An Antibody Fv Against a Phage Repressor Domain: Reading the Interface One Variant at a Time

The target is the N-terminal domain of a bacteriophage CI repressor from Mycobacteriaceae; in repressors of this family, this is the part that binds DNA. The binder is an antibody Fv, one heavy and one light variable domain, with residues numbered sequentially along each chain. Binding is judged here entirely by computer: the structures are modelled, the outcomes come from a model's assessment of the interface, and nothing is measured in a laboratory.

Target sequence: MTTTYQIRWIPQAVENLLHNHDIQTRNELAKVLGVGRSTVYDAFDDDWSGNASIKVLAAMAGHFRVPLARLVTEPGRR

Starting binder, heavy then light chain: VH: QVQLVQSGAEVKKPGASVKVSCKASGYTFTNAYMHWVRQAPGQGLEWMGEIFLGDGETNYNEKFNTRVTMTRDTSTSTVYMELSSLRSEDTAVYYCVLNPLKPSPTPEDYWGQGTTVTVSS VL: DIQLTQSPSFLSASVGDRVTITCSASTSLFFVEWYQQKPGKAPKLLIYTGSILQSGVPSRFSGSGSGTEFTLTISSLQPEDFATYYCHQFLSEPATFGQGTKLEIK

A model of the two together, with the target as the first chain:
Amino acid sequence: MTTTYQIRWIPQAVENLLHNHDIQTRNELAKVLGVGRSTVYDAFDDDWSGNASIKVLAAMAGHFRVPLARLVTEPGRR
Amino acid sequence: QVQLVQSGAEVKKPGASVKVSCKASGYTFTNAYMHWVRQAPGQGLEWMGEIFLGDGETNYNEKFNTRVTMTRDTSTSTVYMELSSLRSEDTAVYYCVLNPLKPSPTPEDYWGQGTTVTVSS
Amino acid sequence: DIQLTQSPSFLSASVGDRVTITCSASTSLFFVEWYQQKPGKAPKLLIYTGSILQSGVPSRFSGSGSGTEFTLTISSLQPEDFATYYCHQFLSEPATFGQGTKLEIK
Repeated sequence: MTTTYQIRWIPQAVENLLHNHDIQTRNELAKVLGVGRSTVYDAFDDDWSGNASIKVLAAMAGHFRVPLARLVTEPGRR
Repeated sequence: QVQLVQSGAEVKKPGASVKVSCKASGYTFTNAYMHWVRQAPGQGLEWMGEIFLGDGETNYNEKFNTRVTMTRDTSTSTVYMELSSLRSEDTAVYYCVLNPLKPSPTPEDYWGQGTTVTVSS
Repeated sequence: DIQLTQSPSFLSASVGDRVTITCSASTSLFFVEWYQQKPGKAPKLLIYTGSILQSGVPSRFSGSGSGTEFTLTISSLQPEDFATYYCHQFLSEPATFGQGTKLEIK
């Protein structure tokens, strides 16, 4: 049993953001962000859920120019 | 070409309200955020909040949360920012800022010309 | 709220000078943005995502930094660069700006 402290994507928020940018697949997102496919596949499940890595979170926030709280649950706020 | 045209300057007394309009042209009034930013004379910039043009959902800076209301009218492509219970420290130039969500090779920040609001007793 | 503190608040420089403006954040950030504002005009985005130049911005402008310290550099100052410069963050709400650095001609 390891620590369960994780920063998690908000799947509906991610899906809505990507849909508004005509991005439907993790492969498309990887191309748009300029990051490796495995990096995006590791960060997201098929339903846009999963644990946010720092690299992918920074790339998302920078590319789409959105606040972090729009993409992930804040630690200590459930 | 996208343009934001704001309403004219206002002079108000303390305790009054002001409603500033921002009309967008050259842009489909849907997938974008409209932000409001103010600048007091000789001071820096202060973010007041935003409205999503698609559904009208708002998110306000807590500093203004009880006094600010943002609305949009999709039929006229216009956003409104109303600030109530005005104080002298609300004297500022108020800017609307359009942030589209549609794909673009670079980020798009379109700023209105600014609306001067003067609050004097 | 994340405080952005710029240094210096005022800078006097000559055409051709290399100018560096710093932005110090009260917490670690992935990046900041930089805006230029001339008197009587709305601010103009110069640099986004920490280091990427906006379309139409001359290559003499550059942005760098990480963590809590960020810089804007103008490598060879031109007459049209005399303005006020602001750093900006939107990563944590509310979005906040630095207090500004006024760059004046010497």

The site is mostly helical, with loop residues at Asp22 and at Arg65 to Pro67. It has three characters. Leu57, Ala58, Ala61, Gly62 and Leu68 form a greasy patch, which faces the light chain. Arg65 and Arg70 supply positive charge. His19, Asn20, His21 and Asp22 make a polar edge, which faces the heavy chain. In the starting model, heavy Glu50 and light Glu93 form salt bridges with target Arg70, while heavy Asp109 and light Glu33 do the same with target Arg65. This binder is our first reference, and each variant is compared with the reference of its moment.

The binder bearing heavy Leu101 to Gly, light Glu33 to Asp and light Leu91 to Tyr is predicted to engage the target far less tightly than the reference does, so the reference stays. Heavy Leu101, in the third loop, has a backbone hydrogen bond to target His21. Light Glu33, in the first loop, pairs with Arg65. Light Leu91, in the third loop, lies against target Leu68 and shares a backbone-to-backbone hydrogen bond with it. The model finds no trustworthy placement for the new residues. One possible reason is that tyrosine is too bulky at 91, but three replacements arrive together.

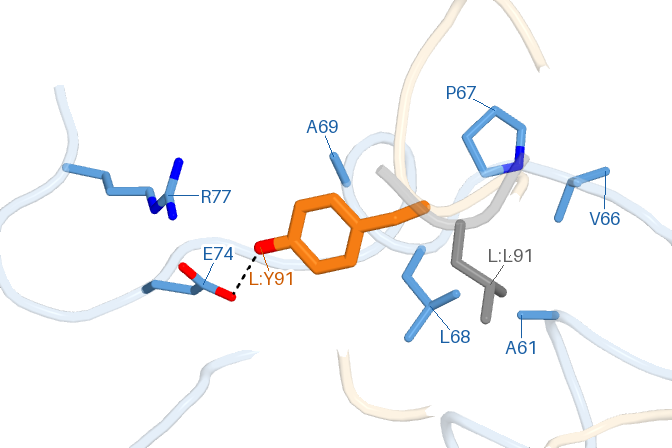
Light Leu91 to Tyr (old side chain gray, new one orange) near target residues Val66, Pro67 and Leu68 (blue). Throughout, dashed lines are the polar contacts of just the one model drawn; the text counts only contacts that most of the models share.

Next, heavy Asn99 to Ser and light Phe30 to Leu appear, by prediction, to improve binding to the target, and the pair becomes the new reference. Light residue 30 sits in the first loop, over target Ile54, Leu57, Ala58 and Leu68, and leucine covers the same four residues as phenylalanine did. Neighboring light Phe31 now also reaches Ala58. Heavy residue 99 only grazes Arg65 before and after. Leucine presumably suits this patch because it is greasy without being large, though the pair is not separated.

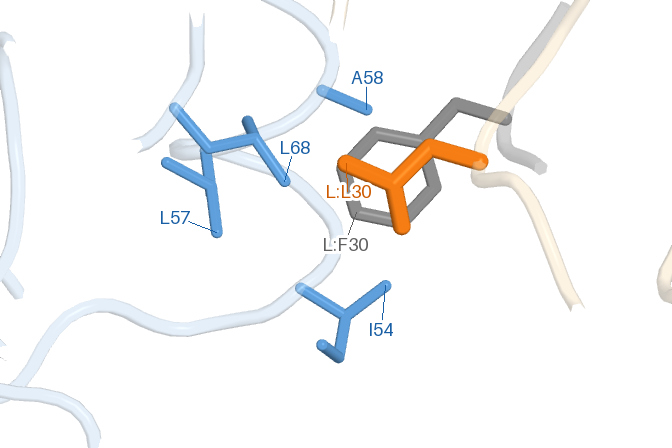
Light Phe30 to Leu beside target residues Ile54, Leu57, Ala58 and Leu68.

The variant with heavy Ser104 to Val and heavy Pro105 to Thr, set against the reference, is predicted to be a weaker binder of the target, and it is set aside. Both residues sit in the long third heavy loop. Ser104 has slight contact with target Val32 and His63, which valine does not keep. Residue 105 brushes His63 either way. Such small changes hardly explain the result.

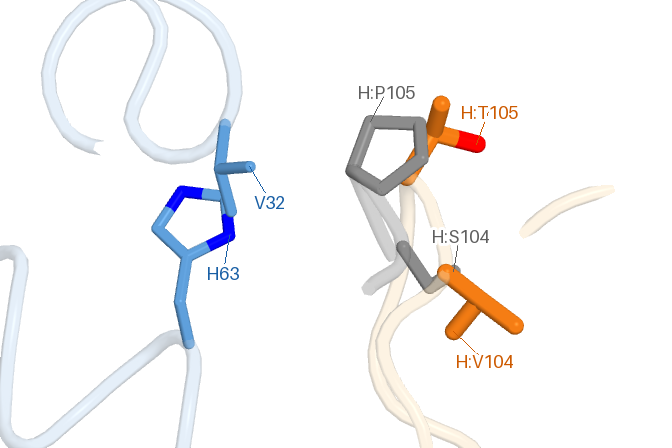
Heavy Ser104 to Val and heavy Pro105 to Thr near target residues Val32 and His63.

With heavy Asn31 to Lys and light Ser92 to Glu in place, the binder is predicted to outbind the reference, and both replacements are carried forward. Heavy residue 31 is in the first loop, at the polar edge. Asparagine there makes only slight contact with target Asn20; lysine forms a salt bridge with target Asp22. Light residue 92 has no lasting contact with the target in either form. Opposite charges meeting at Asp22 are a plausible source of the gain, although no variant tests the lysine alone.

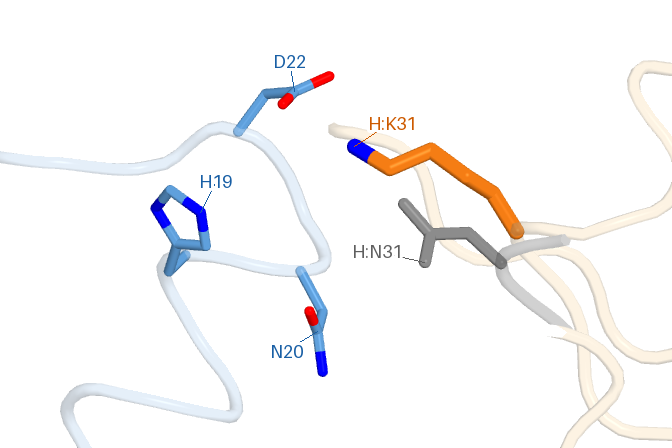
Heavy Asn31 to Lys near target residues His19, Asn20 and Asp22.

Carrying heavy Ser99 to Ala, heavy Pro103 to Leu and light Leu91 to Tyr, the binder forms a predicted interaction with the target that is much weaker than that of the reference, which therefore remains. Ser99 contributes little, a slight touch on Arg65. Pro103, in the third heavy loop, rests against target His21 and Asp22, and light Leu91 holds its place at Leu68. The model cannot settle the altered residues, so their new contacts are unreadable. Tyrosine's size at 91 is again a possible cause, as is the loss of proline at 103.

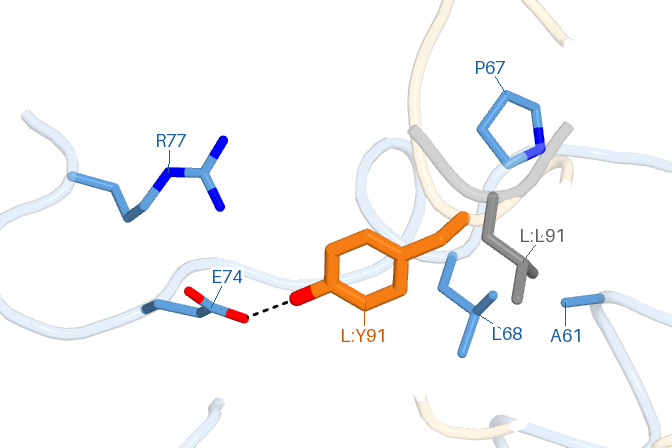
Light Leu91 to Tyr near target residues Ala61, Pro67 and Leu68.

When heavy Asp109 to Glu and light Leu30 to Gln are introduced into the reference, predicted binding to the target is greatly weakened, and neither is kept. Asp109, in the third heavy loop, pairs with target Arg65; glutamate has the same charge on a longer side chain. Leu30 covers target Leu57, Ala58 and Leu68. The modelled positions of both new residues are too uncertain to interpret. A polar glutamine would be expected to sit poorly against that greasy patch, but the blame cannot be divided.

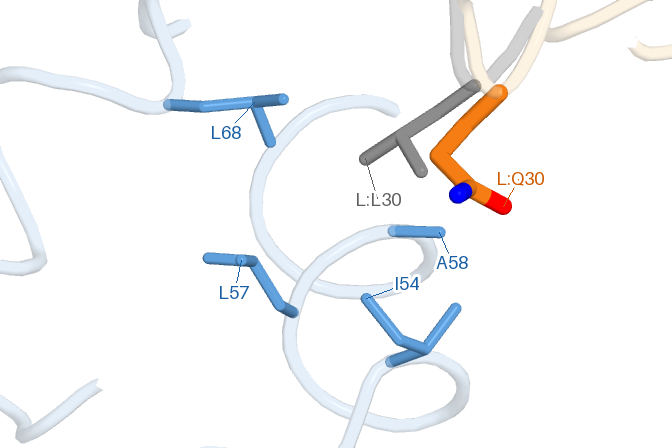
Light Leu30 to Gln beside target residues Ile54, Leu57, Ala58 and Leu68.

The binder bearing heavy Pro103 to Ser and light Thr49 to Val is predicted to engage the target less tightly than the reference does, and the reference holds. Serine at heavy 103 gives up proline's packing against His21 and Asp22, keeping only light touches on His21 and Val32. Light residue 49, in the second loop, covers target Gly62 with either side chain. Heavy Pro105 gains a backbone hydrogen bond to His63, yet the prediction still falls. The smaller, more polar serine probably covers this edge less well.

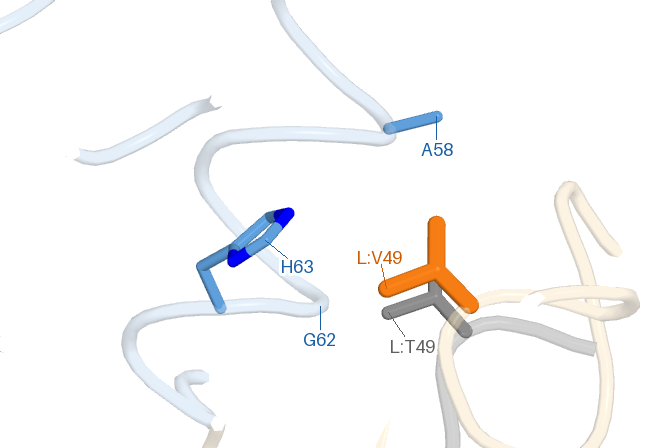
Light Thr49 to Val near target residues Ala58, Gly62 and His63.

Heavy Ser99 to Leu, heavy Leu101 to Ser and light Ile52 to Leu together appear, by prediction, to improve binding to the target, and all three enter the reference. In the reference they replace, heavy Leu101 lies against target Asn20 and His21. Serine stays against His21, and its side chain hydrogen-bonds to the backbone of Asn20. Heavy Lys31 now also packs against Asn20. Heavy residue 99 still only skims Arg65, and light residue 52 has no lasting contact in either form. A small polar side chain plausibly suits this polar edge, though the three replacements are not separated.

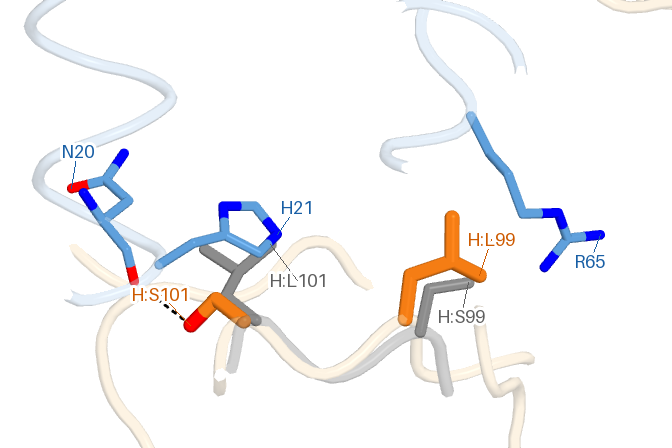
Heavy Leu101 to Ser and heavy Ser99 to Leu near target residues Asn20, His21 and Arg65.

The variant with heavy Leu99 to Val, heavy Pro103 to Gly and light Phe31 to Leu, set against the reference, is predicted to be a far weaker binder of the target, so nothing changes. Light Phe31, in the first loop, spreads over target Ala58, Ala61 and Gly62; leucine reaches only Ala58. Glycine at heavy 103 has no lasting contact, where proline covers His21 and Asp22. Heavy Lys31 loses its packing on Asn20, and heavy Ser104 its backbone hydrogen bond to His63. Residue 99 skims Arg65 as before. The lost contact surface on both chains probably accounts for much of the drop.

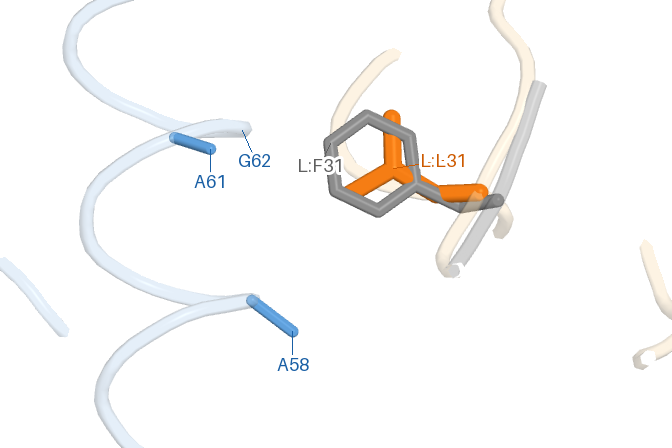
Light Phe31 to Leu beside target residues Ala58, Ala61 and Gly62.

With light Phe90 to Leu and light Leu91 to Tyr in place, the binder is predicted to underperform the reference by a wide margin, and the reference is retained. These neighbors sit in the third light loop. Phe90 lies across target Ala61, Arg65 and Val66, while Leu91 packs on Leu68 and keeps its backbone pairing there. No reliable arrangement emerges for the new pair. Leucine offers less surface than phenylalanine and tyrosine more than leucine, so either position could be mismatched.

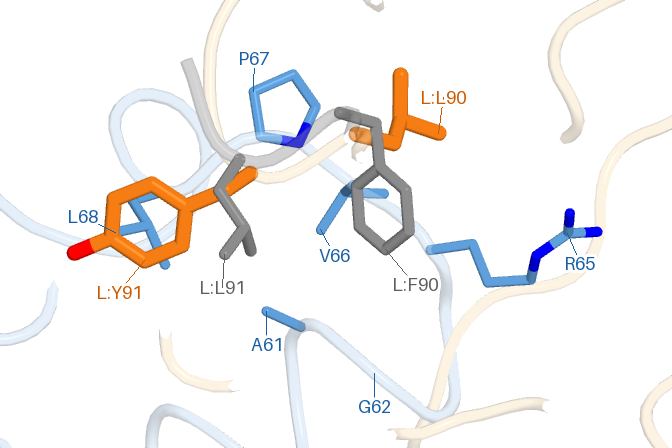
Light Leu91 to Tyr and light Phe90 to Leu, laid onto the earlier design's pose, near target residues Ala61, Arg65, Val66 and Leu68.

Carrying heavy Asp109 to Glu and light Ala95 to Lys, the binder forms a predicted interaction with the target that is weaker than that of the reference, and the reference is unchanged. Here glutamate at heavy 109 is placed clearly, and it keeps the salt bridge with Arg65. Light residue 95, in the third loop, goes from no lasting contact to a faint one with Pro67. Heavy Pro103 no longer packs on Asp22. That small loss may contribute, but the contacts do not fully explain the result.

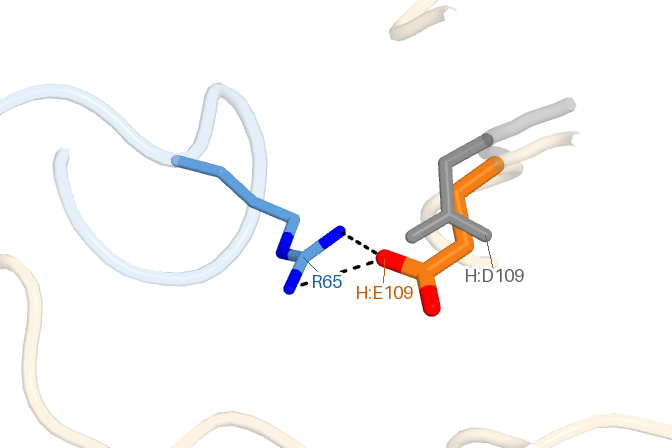
Heavy Asp109 to Glu near target residue Arg65.

When heavy Tyr33 to Trp and heavy Ser101 to Gln are introduced into the reference, predicted binding to the target is weakened, and both are dropped. Tryptophan, in the first heavy loop, packs on Arg70, which tyrosine barely meets. Glutamine at 101 rests on Asn20 and His21 but lacks serine's hydrogen bond to the Asn20 backbone. Heavy Leu99 gains packing on Arg65, while heavy Lys31 loses its salt bridge with Asp22. The added packing may not repay the lost polar contacts.

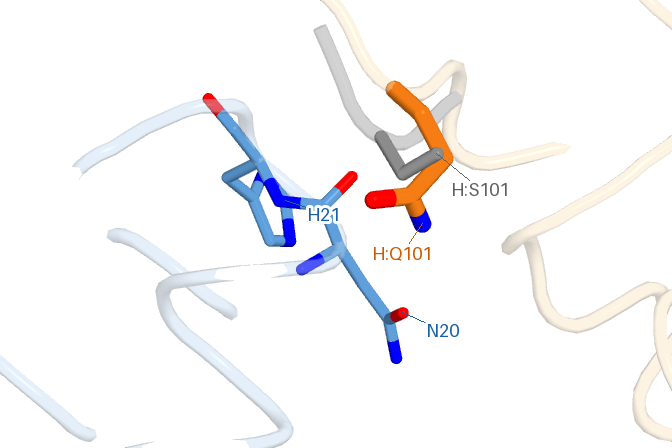
Heavy Ser101 to Gln near target residues Asn20 and His21.

The binder bearing heavy Leu99 to His and light Leu91 to Phe is predicted to engage the target far less tightly than the reference does, and the reference carries on. Heavy 99 has only a glancing contact with Arg65 to lose. Light 91 has more at stake, with its packing and backbone pairing at Leu68. The new residues cannot be placed with confidence. Phenylalanine, like tyrosine, is larger than leucine, so crowding at 91 is a reasonable suspicion rather than a demonstrated cause.

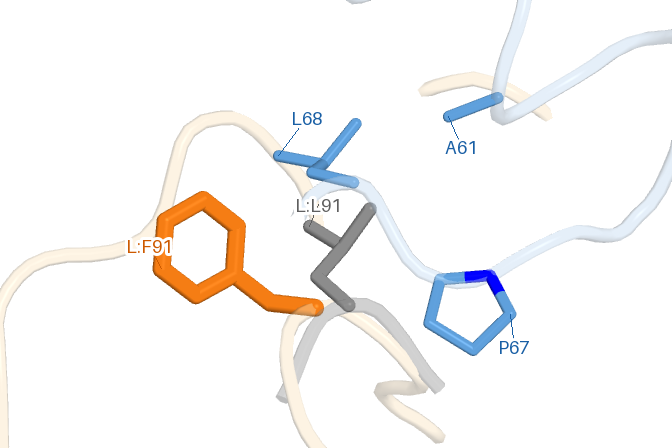
Light Leu91 to Phe near target residues Ala61, Pro67 and Leu68.

Light Glu33 to Tyr and light Glu93 to Gln appear, by prediction, to impair binding to the target severely, so both glutamates stay. Tyrosine at 33 hydrogen-bonds to Arg65 and to the backbone of Ala61 and Gly62, and packs on Gly62 and Arg65, but the salt bridge with Arg65 is gone. Glutamine at 93 still covers Pro67 but loses the salt bridge with Arg70. Heavy Tyr33, Leu99 and Pro107 gain packing, while heavy Lys31 loses its salt bridge with Asp22. Giving up negative charge opposite two arginines is the likeliest cost, since many new contacts do not offset it.

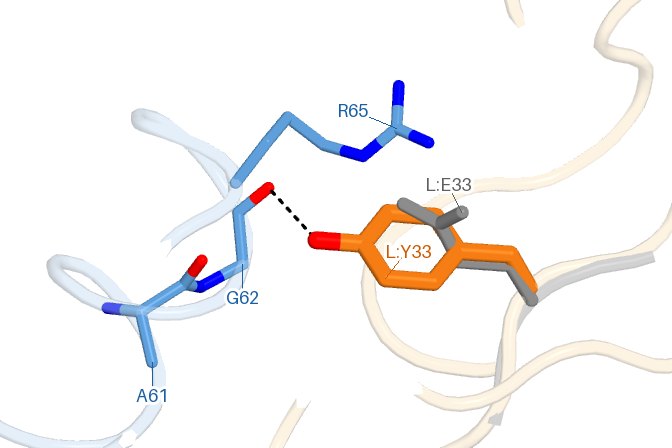
Light Glu33 to Tyr near target residues Ala61, Gly62 and Arg65.

The variant with heavy Glu108 to Phe, light Thr49 to Leu and light Glu93 to Tyr, set against the reference, is predicted to be a far weaker binder of the target, and it is not adopted. Heavy Glu108 has slight contact with Arg65, light Thr49 covers Gly62, and light Glu93 packs on Pro67 and pairs with Arg70. The modelled interface is too uncertain to show what replaces these contacts. Tyrosine cannot supply glutamate's negative charge at 93, which may matter, but the other two replacements remain possible causes.

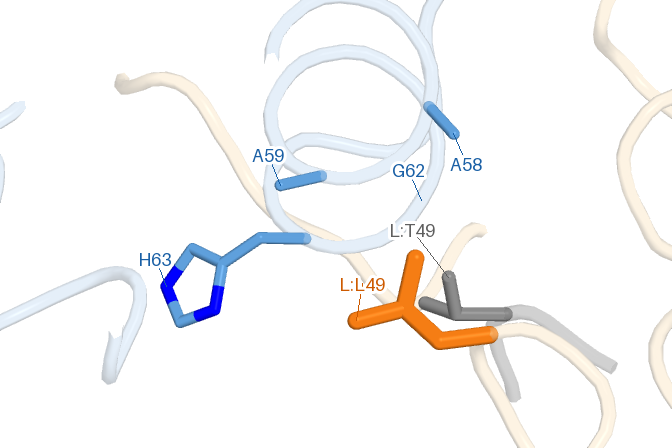
Light Thr49 to Leu, laid onto the earlier design's pose, near target residues Ala58, Ala59, Gly62 and His63.

With heavy Ser101 to Asp and light Leu30 to Tyr in place, the binder is predicted to underperform the reference by a wide margin, and the reference stands. Serine at heavy 101 hydrogen-bonds to the Asn20 backbone and packs on His21. Light Leu30 covers Leu57, Ala58 and Leu68. Neither new residue has a dependable position. Aspartate brings negative charge to an edge that already holds target Asp22, which could be unfavorable, but tyrosine's part cannot be excluded.

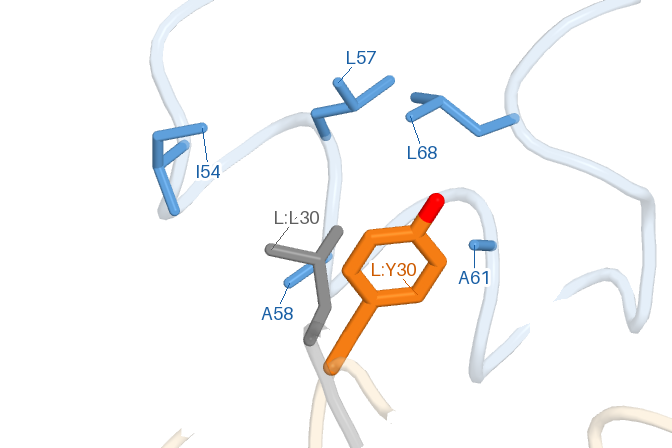
Light Leu30 to Tyr beside target residues Ile54, Leu57, Ala58, Ala61 and Leu68.

The best design overall is therefore the reference set by heavy Ser99 to Leu, heavy Leu101 to Ser and light Ile52 to Leu. Relative to the starting binder it carries heavy Asn31 to Lys, Asn99 to Leu and Leu101 to Ser, and light Phe30 to Leu, Ile52 to Leu and Ser92 to Glu. It is predicted to bind far better than the start, through a confidently modelled interface.

Final binder, heavy then light chain: VH: QVQLVQSGAEVKKPGASVKVSCKASGYTFTKAYMHWVRQAPGQGLEWMGEIFLGDGETNYNEKFNTRVTMTRDTSTSTVYMELSSLRSEDTAVYYCVLLPSKPSPTPEDYWGQGTTVTVSS VL: DIQLTQSPSFLSASVGDRVTITCSASTSLLFVEWYQQKPGKAPKLLIYTGSLLQSGVPSRFSGSGSGTEFTLTISSLQPEDFATYYCHQFLEEPATFGQGTKLEIK

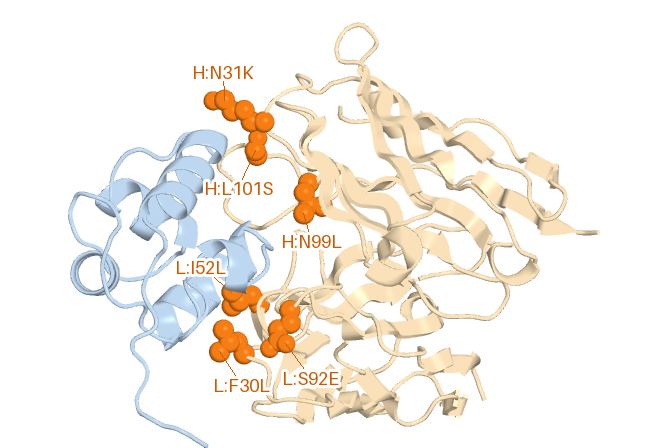
The whole final complex, target pale blue and binder pale orange, with the side chains that differ from the start shown as orange spheres.

So what does this target want from a binder? The predictions favor negative charge opposite the two arginines: light Glu33 and heavy Asp109 toward Arg65, light Glu93 and heavy Glu50 toward Arg70. Every replacement tried at light 33 or 93 comes with a large predicted loss, though always in company. Glutamate at heavy 109 can keep the salt bridge, yet neither variant carrying it improves on the reference. Heavy Glu50 is never varied.

Against the greasy patch, the predictions favor leucine at light 30, phenylalanine at light 31 and 90, and leucine at light 91. Glutamine or tyrosine at 30 and tyrosine or phenylalanine at 91 appear only in variants predicted to be far weaker, so polar or oversized side chains are best avoided there. Threonine at light 49 is also worth keeping, since neither valine nor leucine accompanies a gain.

At the polar edge, the predictions favor lysine at heavy 31, facing Asp22, and a small hydrogen-bonding serine at heavy 101, with proline at 103 covering His21 and Asp22. Leucine, serine and glycine at 103 all accompany losses. Because most replacements arrive in groups, these are preferences to test one at a time, and only experiment can say whether the binder truly binds.